# Redesigning a minibinder against a HigA antidote protein

Our target was a HigA family addiction module antidote protein from Verrucomicrobiota.

Target sequence: MKTMPLPNAFAETLRETLEEWPVSQKDVSQATGIPVARLSEMKTGKRRCTPEYDLRLSRYFSMEPGFWMRLQLNYEMQRARLELGKLIDSEIKPAA

Starting binder sequence: DLEELAAKAEELMEKFKNPDGTVDVDKVFEFIKSKLDPEKAEKYEKRIQRYESYAKQGIISPQDFRKQLFIILIIVYSILKAAAQ

The two are predicted to dock like this:
Amino acid sequence: MKTMPLPNAFAETLRETLEEWPVSQKDVSQATGIPVARLSEMKTGKRRCTPEYDLRLSRYFSMEPGFWMRLQLNYEMQRARLELGKLIDSEIKPAA
Amino acid sequence: DLEELAAKAEELMEKFKNPDGTVDVDKVFEFIKSKLDPEKAEKYEKRIQRYESYAKQGIISPQDFRKQLFIILIIVYSILKAAAQ
């Protein structure tokens, strides 16, 4: 059975940015205060973004606070809808 | 270094800025295609299109999209600098 995993926009964006960034991941870790292991886990989707890590990454890359968390939220909502959407729609009637 | 690359990327972002403050994405695509081989150019174009879609869906702000273009241009200039050596 062919299945396509749901893209993790947070992990994908972080990986794409760091893979070719002209500063090493070790130096990014020092600049952001995020341990190298945590950066690696987030790049592969093994660790979700947190508000603290969002603020650190956003400051480093000059993004608006929340940029990384919004990507994480989008992924989590898409995953939840795929997993639970039919059940929820069948079990719950809109109030209006 | 990063400061030099960022300065070049900022200059290009300003050159491609529309009167309303947005960036002319087509000019960014033209620049990338003119500087990188087709396979690499396509990779960054698809990445930019995905971020543009995120902005249209409200997942990221228009300002976040402009900053993503800036980051990509830093990376492109880094590639060009390495190729010139």

Every structure and outcome here was predicted by computer, not measured.

## Helices 3 and 4 of the binder

We began with K43R, R50E, D64P and Q68G, and the predicted affinity fell far behind that of the starting design, our running best. No reliable pose emerged, so we could only infer why. The binder's Arg50 had paired with target Glu12 and Glu16, which a glutamate should repel, while proline and glycine may both have unsettled helix 4.

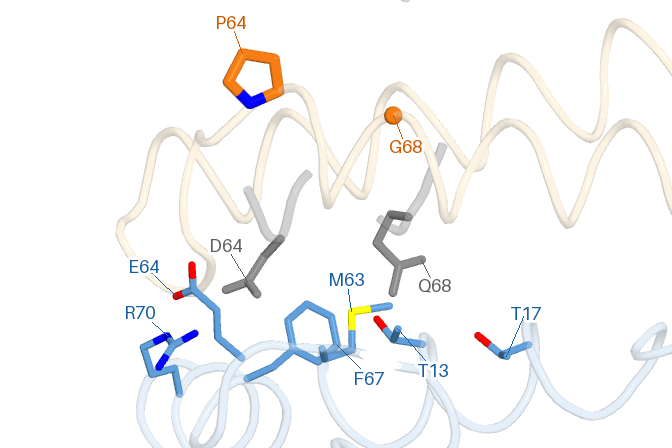
D64P and Q68G, laid onto the earlier pose, with old side chains gray, new ones orange, and target residues including Met63, Glu64, Phe67 and Arg70 blue. In every panel, a dashed line is a polar contact in that particular model; a bond that most other predictions lack is treated as absent in the text.

With L5I, Y44K, I59F and Q68V in trial 2, the modelled association seemed to hold. The pose shifted, and the binder's residue 59 left target Asn74 for Leu6 and Pro7. Lys44 replaced a hydrogen bond to target Glu20 with a salt bridge, Val68 still reached target Phe67, and Ile5 let go of target Pro22. Gains and losses apparently balanced, and the running best stayed.

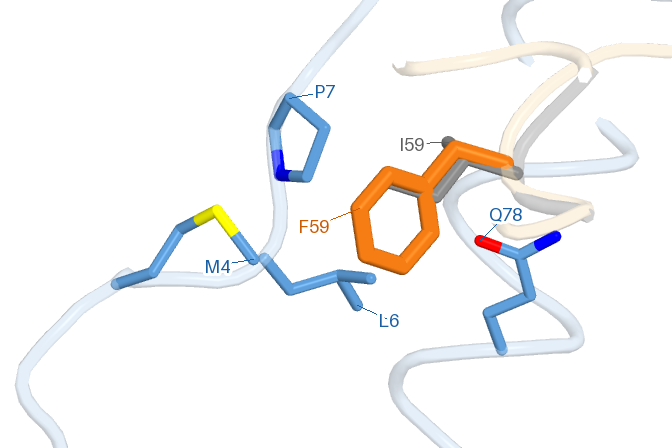
I59F near target Met4, Leu6, Pro7 and Gln78, with the old binder laid onto the new pose.

Trial 3 combined I59A, K67Y and I71V, and the computed effect on binding was unfavorable. The binder's Ile71 had rested against a hydrophobic patch of target Trp21, Phe61 and Met63. Valine, one carbon smaller, kept Trp21 and found Thr17 but lost the other two. Tyr67 now leaned on target Glu64, which lost two hydrogen bonds to the binder. Either change could have mattered.

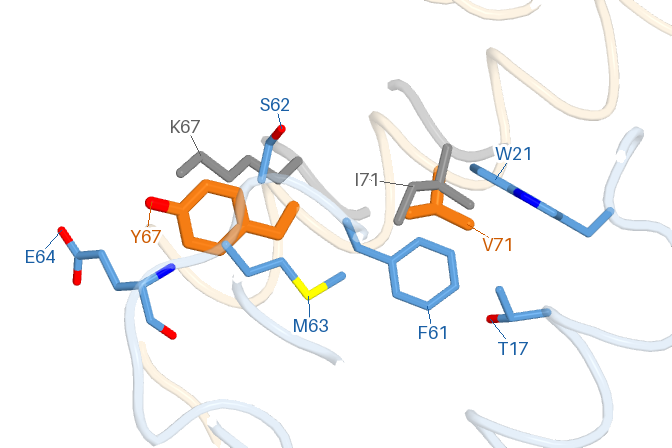
I71V and K67Y beside target Trp21, Phe61, Met63 and Glu64.

In trial 4, the predicted affinity conferred by R47N, R50N, K67S and I71G trailed the running best by a wide margin. The binder's two arginines had formed salt bridges along an acidic stripe of the target: Glu12, Glu16 and Glu20. Short, neutral asparagines could not replace them. Gly71, with no side chain, only grazed target Trp21, so charge pairing and hydrophobic packing were lost together.

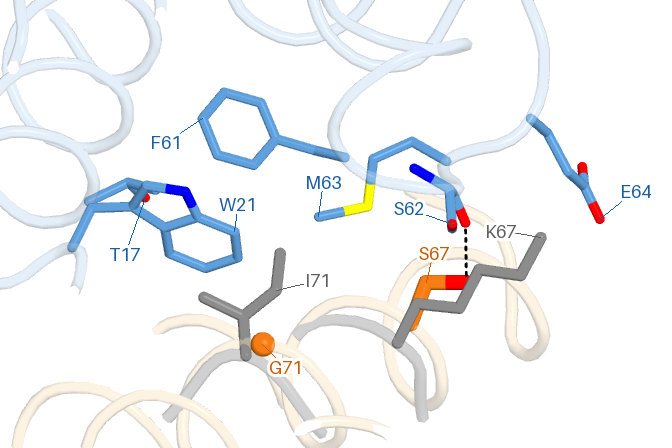
K67S and I71G beside target Trp21, Phe61, Ser62 and Met63.

With Y54K, Q63A and I75L in trial 5, the predicted association seemed unchanged. Leu75 lay against target Glu20 and Trp21 just as isoleucine had, a reasonable result for a hydrophobic residue of equal size. Lys54 kept target Leu71 but lost Ala9, and Ala63 hardly reached target Glu64. None of these mutations was kept.

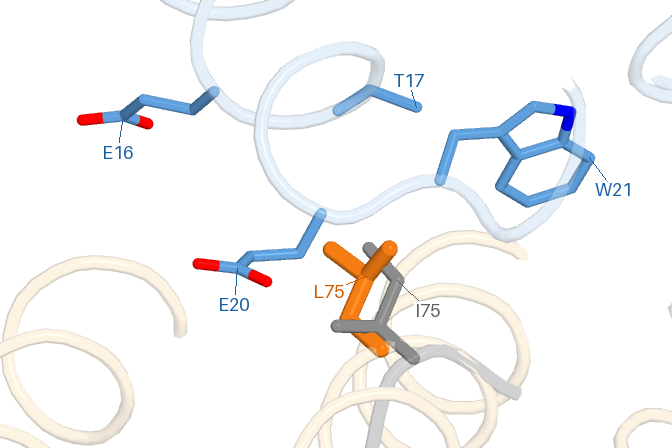
I75L beside target Glu16, Thr17, Glu20 and Trp21.

For Y54F, I60S and I71T in trial 6, the computed effect on binding was strongly unfavorable. As the pose shifted, the binder's residue 60 traded packing against target Phe67 for a hydrogen bond to Glu64. Thr71 bonded to the backbone of target Phe61 but lost Met63. Such hydrogen bonds were probably poor compensation for two isoleucines, since polar groups must give up water to enter an interface.

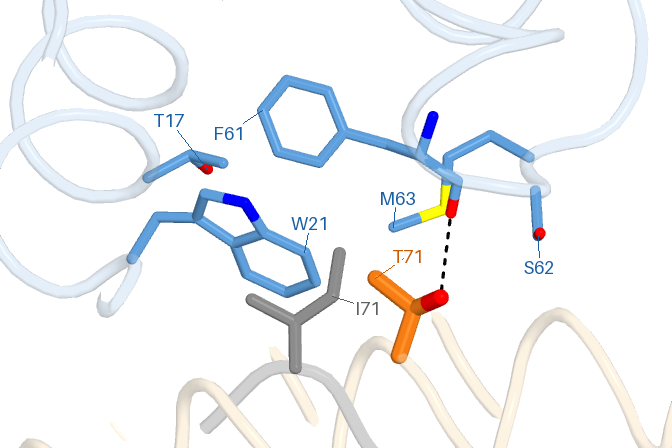
I71T beside target Trp21, Phe61 and Met63.

Trial 7 brought D37S, R47K and D64G, and the predicted affinity roughly equaled that of the running best, which stayed in place. The binder's Lys47, still positive, lay against target Glu16 and paired with Glu19. Gly64 gave up a salt bridge to target Arg70, but also removed a negative charge beside target Glu64, perhaps an even trade. Binder position 37 made no lasting contact either way.

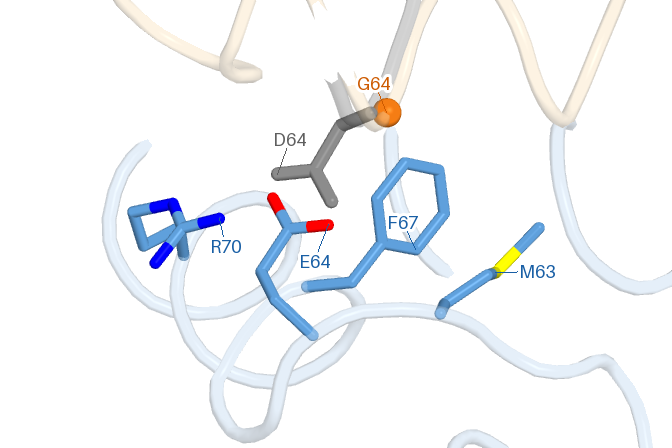
D64G beside target Met63, Glu64, Phe67 and Arg70.

## The target's acidic stripe and the surroundings of Trp21

With L2F, R50Y, I59T and I71M in trial 8, the modelled association seemed to deteriorate sharply. The binder's Met71 reached the same target residues as isoleucine, so its contacts offered no explanation. Tyr50, however, lost the salt bridges to target Glu12 and Glu16. That missing charge was a plausible cause, though it was not tested alone.

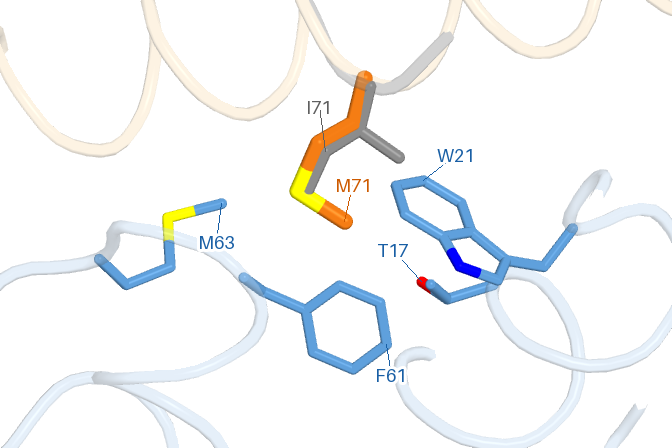
I71M beside target Thr17, Trp21, Phe61 and Met63.

Trial 9 tested L2I, I59T and I74L, whose predicted effect on binding was unfavorable. The binder's Ile2 lost target Val23, and Arg47 lost its bridge to target Glu20. Yet Thr59 gained a hydrogen bond to target Asn74, and Leu74 kept target Trp21 and Pro22. The contacts pointed to no clear cause.

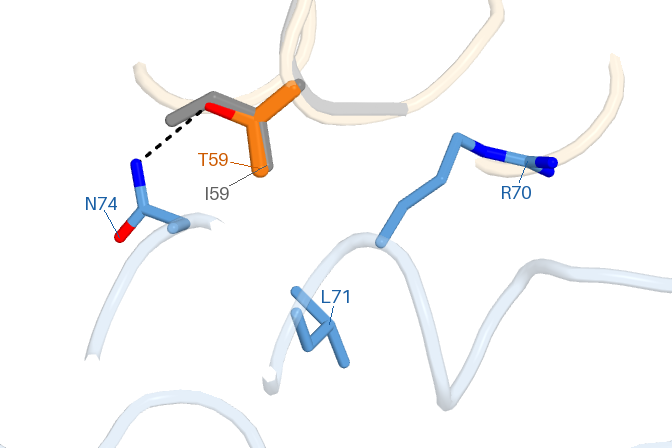
I59T beside target Arg70, Leu71 and Asn74.

In trial 10, the affinity expected from R47E, R50Y and I60V fell far short of the running best. There was no trustworthy pose to inspect, but think of the charges. Both binder arginines facing target Glu16 were gone, and one had become an acid, so attraction had probably turned to repulsion.

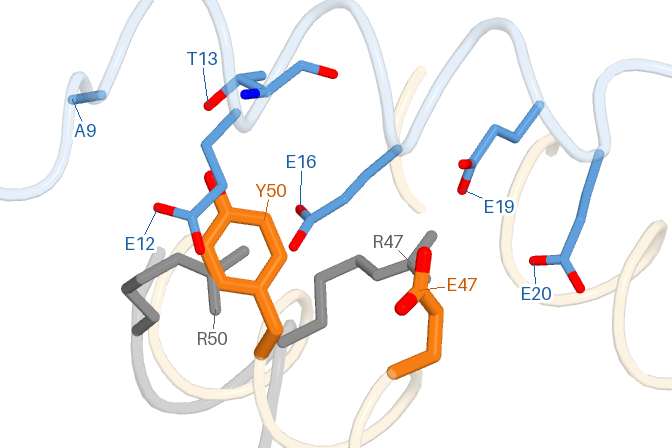
R47E and R50Y, laid onto the earlier pose, near target Glu12, Glu16, Glu19 and Glu20.

With Y44S, Y51W, I74M and I75A in trial 11, the predicted association seemed to weaken greatly. The binder's Ser44 no longer reached target Glu20, and Ala75 lost target Trp21. Trp51, despite its bulk, only brushed target Thr13 and Glu16, without tyrosine's hydrogen bond. Met74 kept its partners. Several losses may have added up, and the starting design remained the running best.

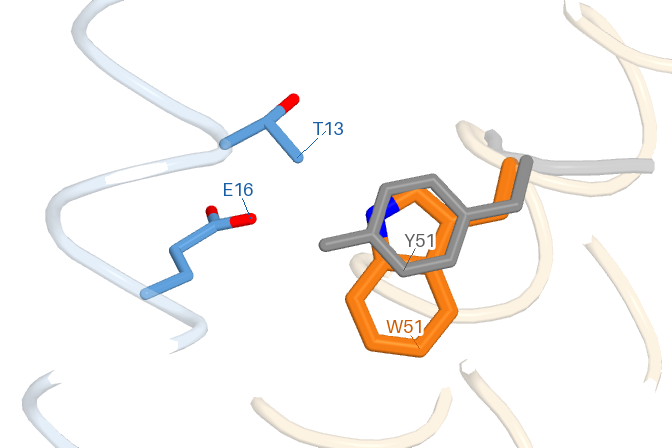
Y51W beside target Thr13 and Glu16.

## The binder's helix 4 and the loop leading into it

Trial 12 introduced Y51H, K67D and I79K, and the computed effect on binding was favorable. The binder's Lys67 had rested on target Ser62 and Met63; in a shifted pose, Asp67 lay against target Met63 and Phe67 and paired with Arg70. Ile79 had lacked a stable partner, whereas Lys79 formed a salt bridge with target Glu20 and a hydrogen bond to its backbone. His51 made only glancing contacts. Better charge matching may have helped, and all three mutations went forward in the new running best.

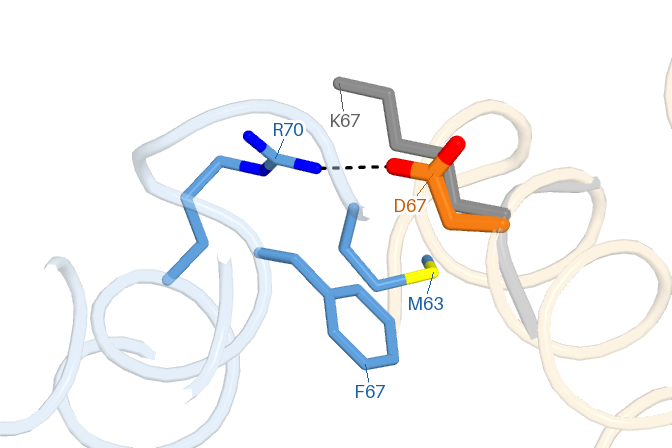
K67D near target Met63, Phe67 and Arg70, with the old binder laid onto the new pose.

In trial 13, A55L, D64S, D67Q and K79I conferred a predicted affinity about level with the new running best, and were not kept. Notice what was surrendered: the bridges from binder Asp64 and Asp67 to target Arg70, and from Lys79 to target Glu20. The pose moved again, Gln67 bonded to the backbone of target Phe61, and Lys43 paired with target Glu19. The lost bridges therefore looked replaceable.

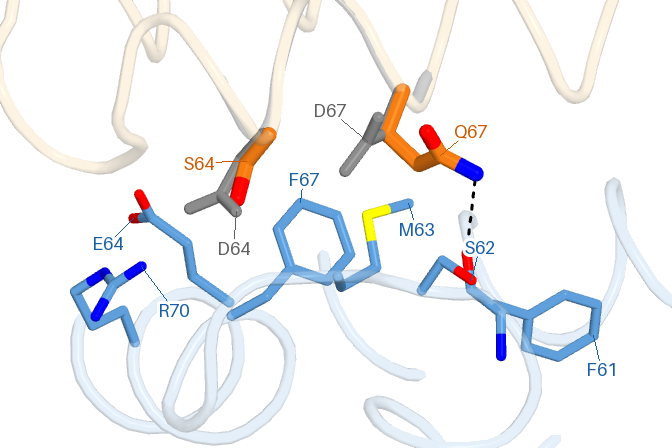
D67Q and D64S near target Phe61, Ser62, Met63, Phe67 and Arg70, with the old binder laid onto the new pose.

With G58H, I59M, Q68V and F70R in trial 14, the modelled association seemed to improve. In another shift of pose, the binder's loop gave up its backbone hydrogen bonds to target Gln78, and Met59 made one to target Asn74. Val68 exchanged glutamine's hydrogen bond to target Thr13 for hydrophobic contact with Phe67. The binder's new Arg70 bonded to the backbone of target Ser62, where phenylalanine had touched Met63. No single mutation could claim the credit, and all four joined the running best.

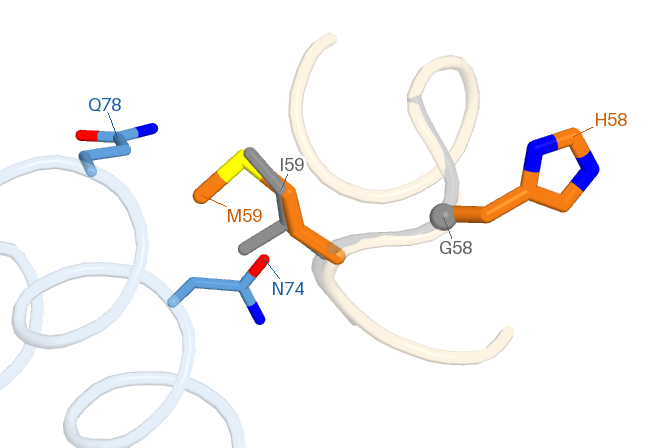
I59M and G58H near target Asn74 and Gln78, with the old binder laid onto the new pose.

For F29L, M59V and Q63K in trial 15, the predicted effect on binding was unfavorable. The binder's Val59 still touched target Asn74 but lost the backbone hydrogen bond, and Arg50 lost its bridge to target Glu12. Lys63 settled against target Glu64, apparently without making up the difference. Leu29 had no regular target contact, so any influence was presumably indirect.

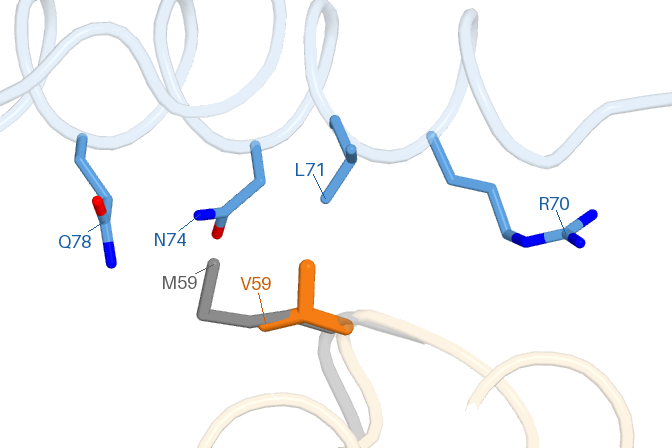
M59V beside target Arg70, Leu71, Asn74 and Gln78.

## The contact face of the binder's helix 3

In trial 16, the predicted affinity conferred by K43I, H51S, Y54V and I74F trailed that of the running best. The binder's Lys43 had paired with target Glu20, His51 had hydrogen-bonded to target Thr13, and Tyr54 had covered target Ala9 and Leu71. None of their shorter replacements held a contact. Phe74 added target Pro22 to Trp21, but Leu2 lost both, perhaps crowded out by the ring.

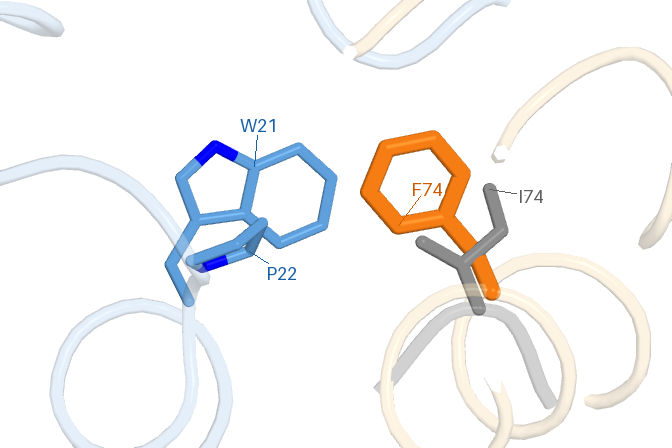
I74F beside target Trp21 and Pro22.

## The whole interface

The best design overall came from trial 14. It carried Y51H, G58H, I59M, K67D, Q68V, F70R and I79K, had a confidently modelled interface, and was predicted to bind better than the start.

Final binder sequence: DLEELAAKAEELMEKFKNPDGTVDVDKVFEFIKSKLDPEKAEKYEKRIQRHESYAKQHMISPQDFRDVLRIILIIVYSKLKAAAQ

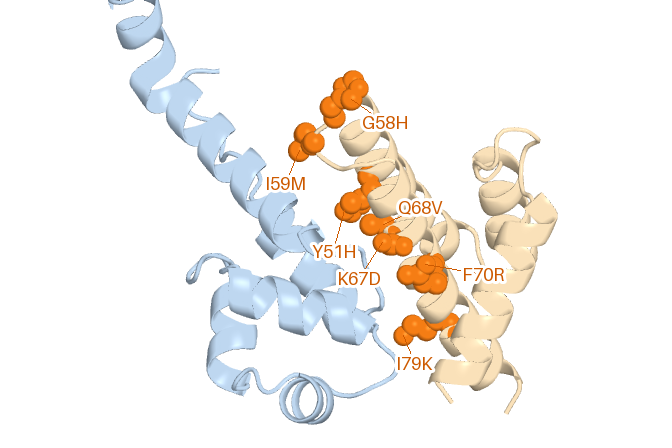
The final complex, with the target pale blue, the binder pale orange, and side chains that differ from the start as orange spheres.

So what did this target want? Mutations always came in groups, so these lessons are inferences. First, the predictions favored long, positive side chains facing target Glu12, Glu16 and Glu20. Every variant that replaced binder Arg50 fared far worse, while position 47 tolerated lysine.

Second, they favored hydrophobic side chains around target Trp21, Phe61 and Phe67. Every replacement of binder Ile71 or Ile74 accompanied a decline. Position 75 accepted isoleucine or leucine, and Ile60 and Val68 covered target Phe67.

Third, they favored a combination in which binder His51, Asp67, Arg70 and the Met59 backbone supplied hydrogen bonds, although positions 64, 67 and 79 allowed alternatives.

The predictions argued against acids at binder positions 47 and 50, glycine or a polar residue at 71, and shortening several contacting side chains at once. The surface they preferred was positive along the target's acidic stripe and closely fitted to its hydrophobic patch.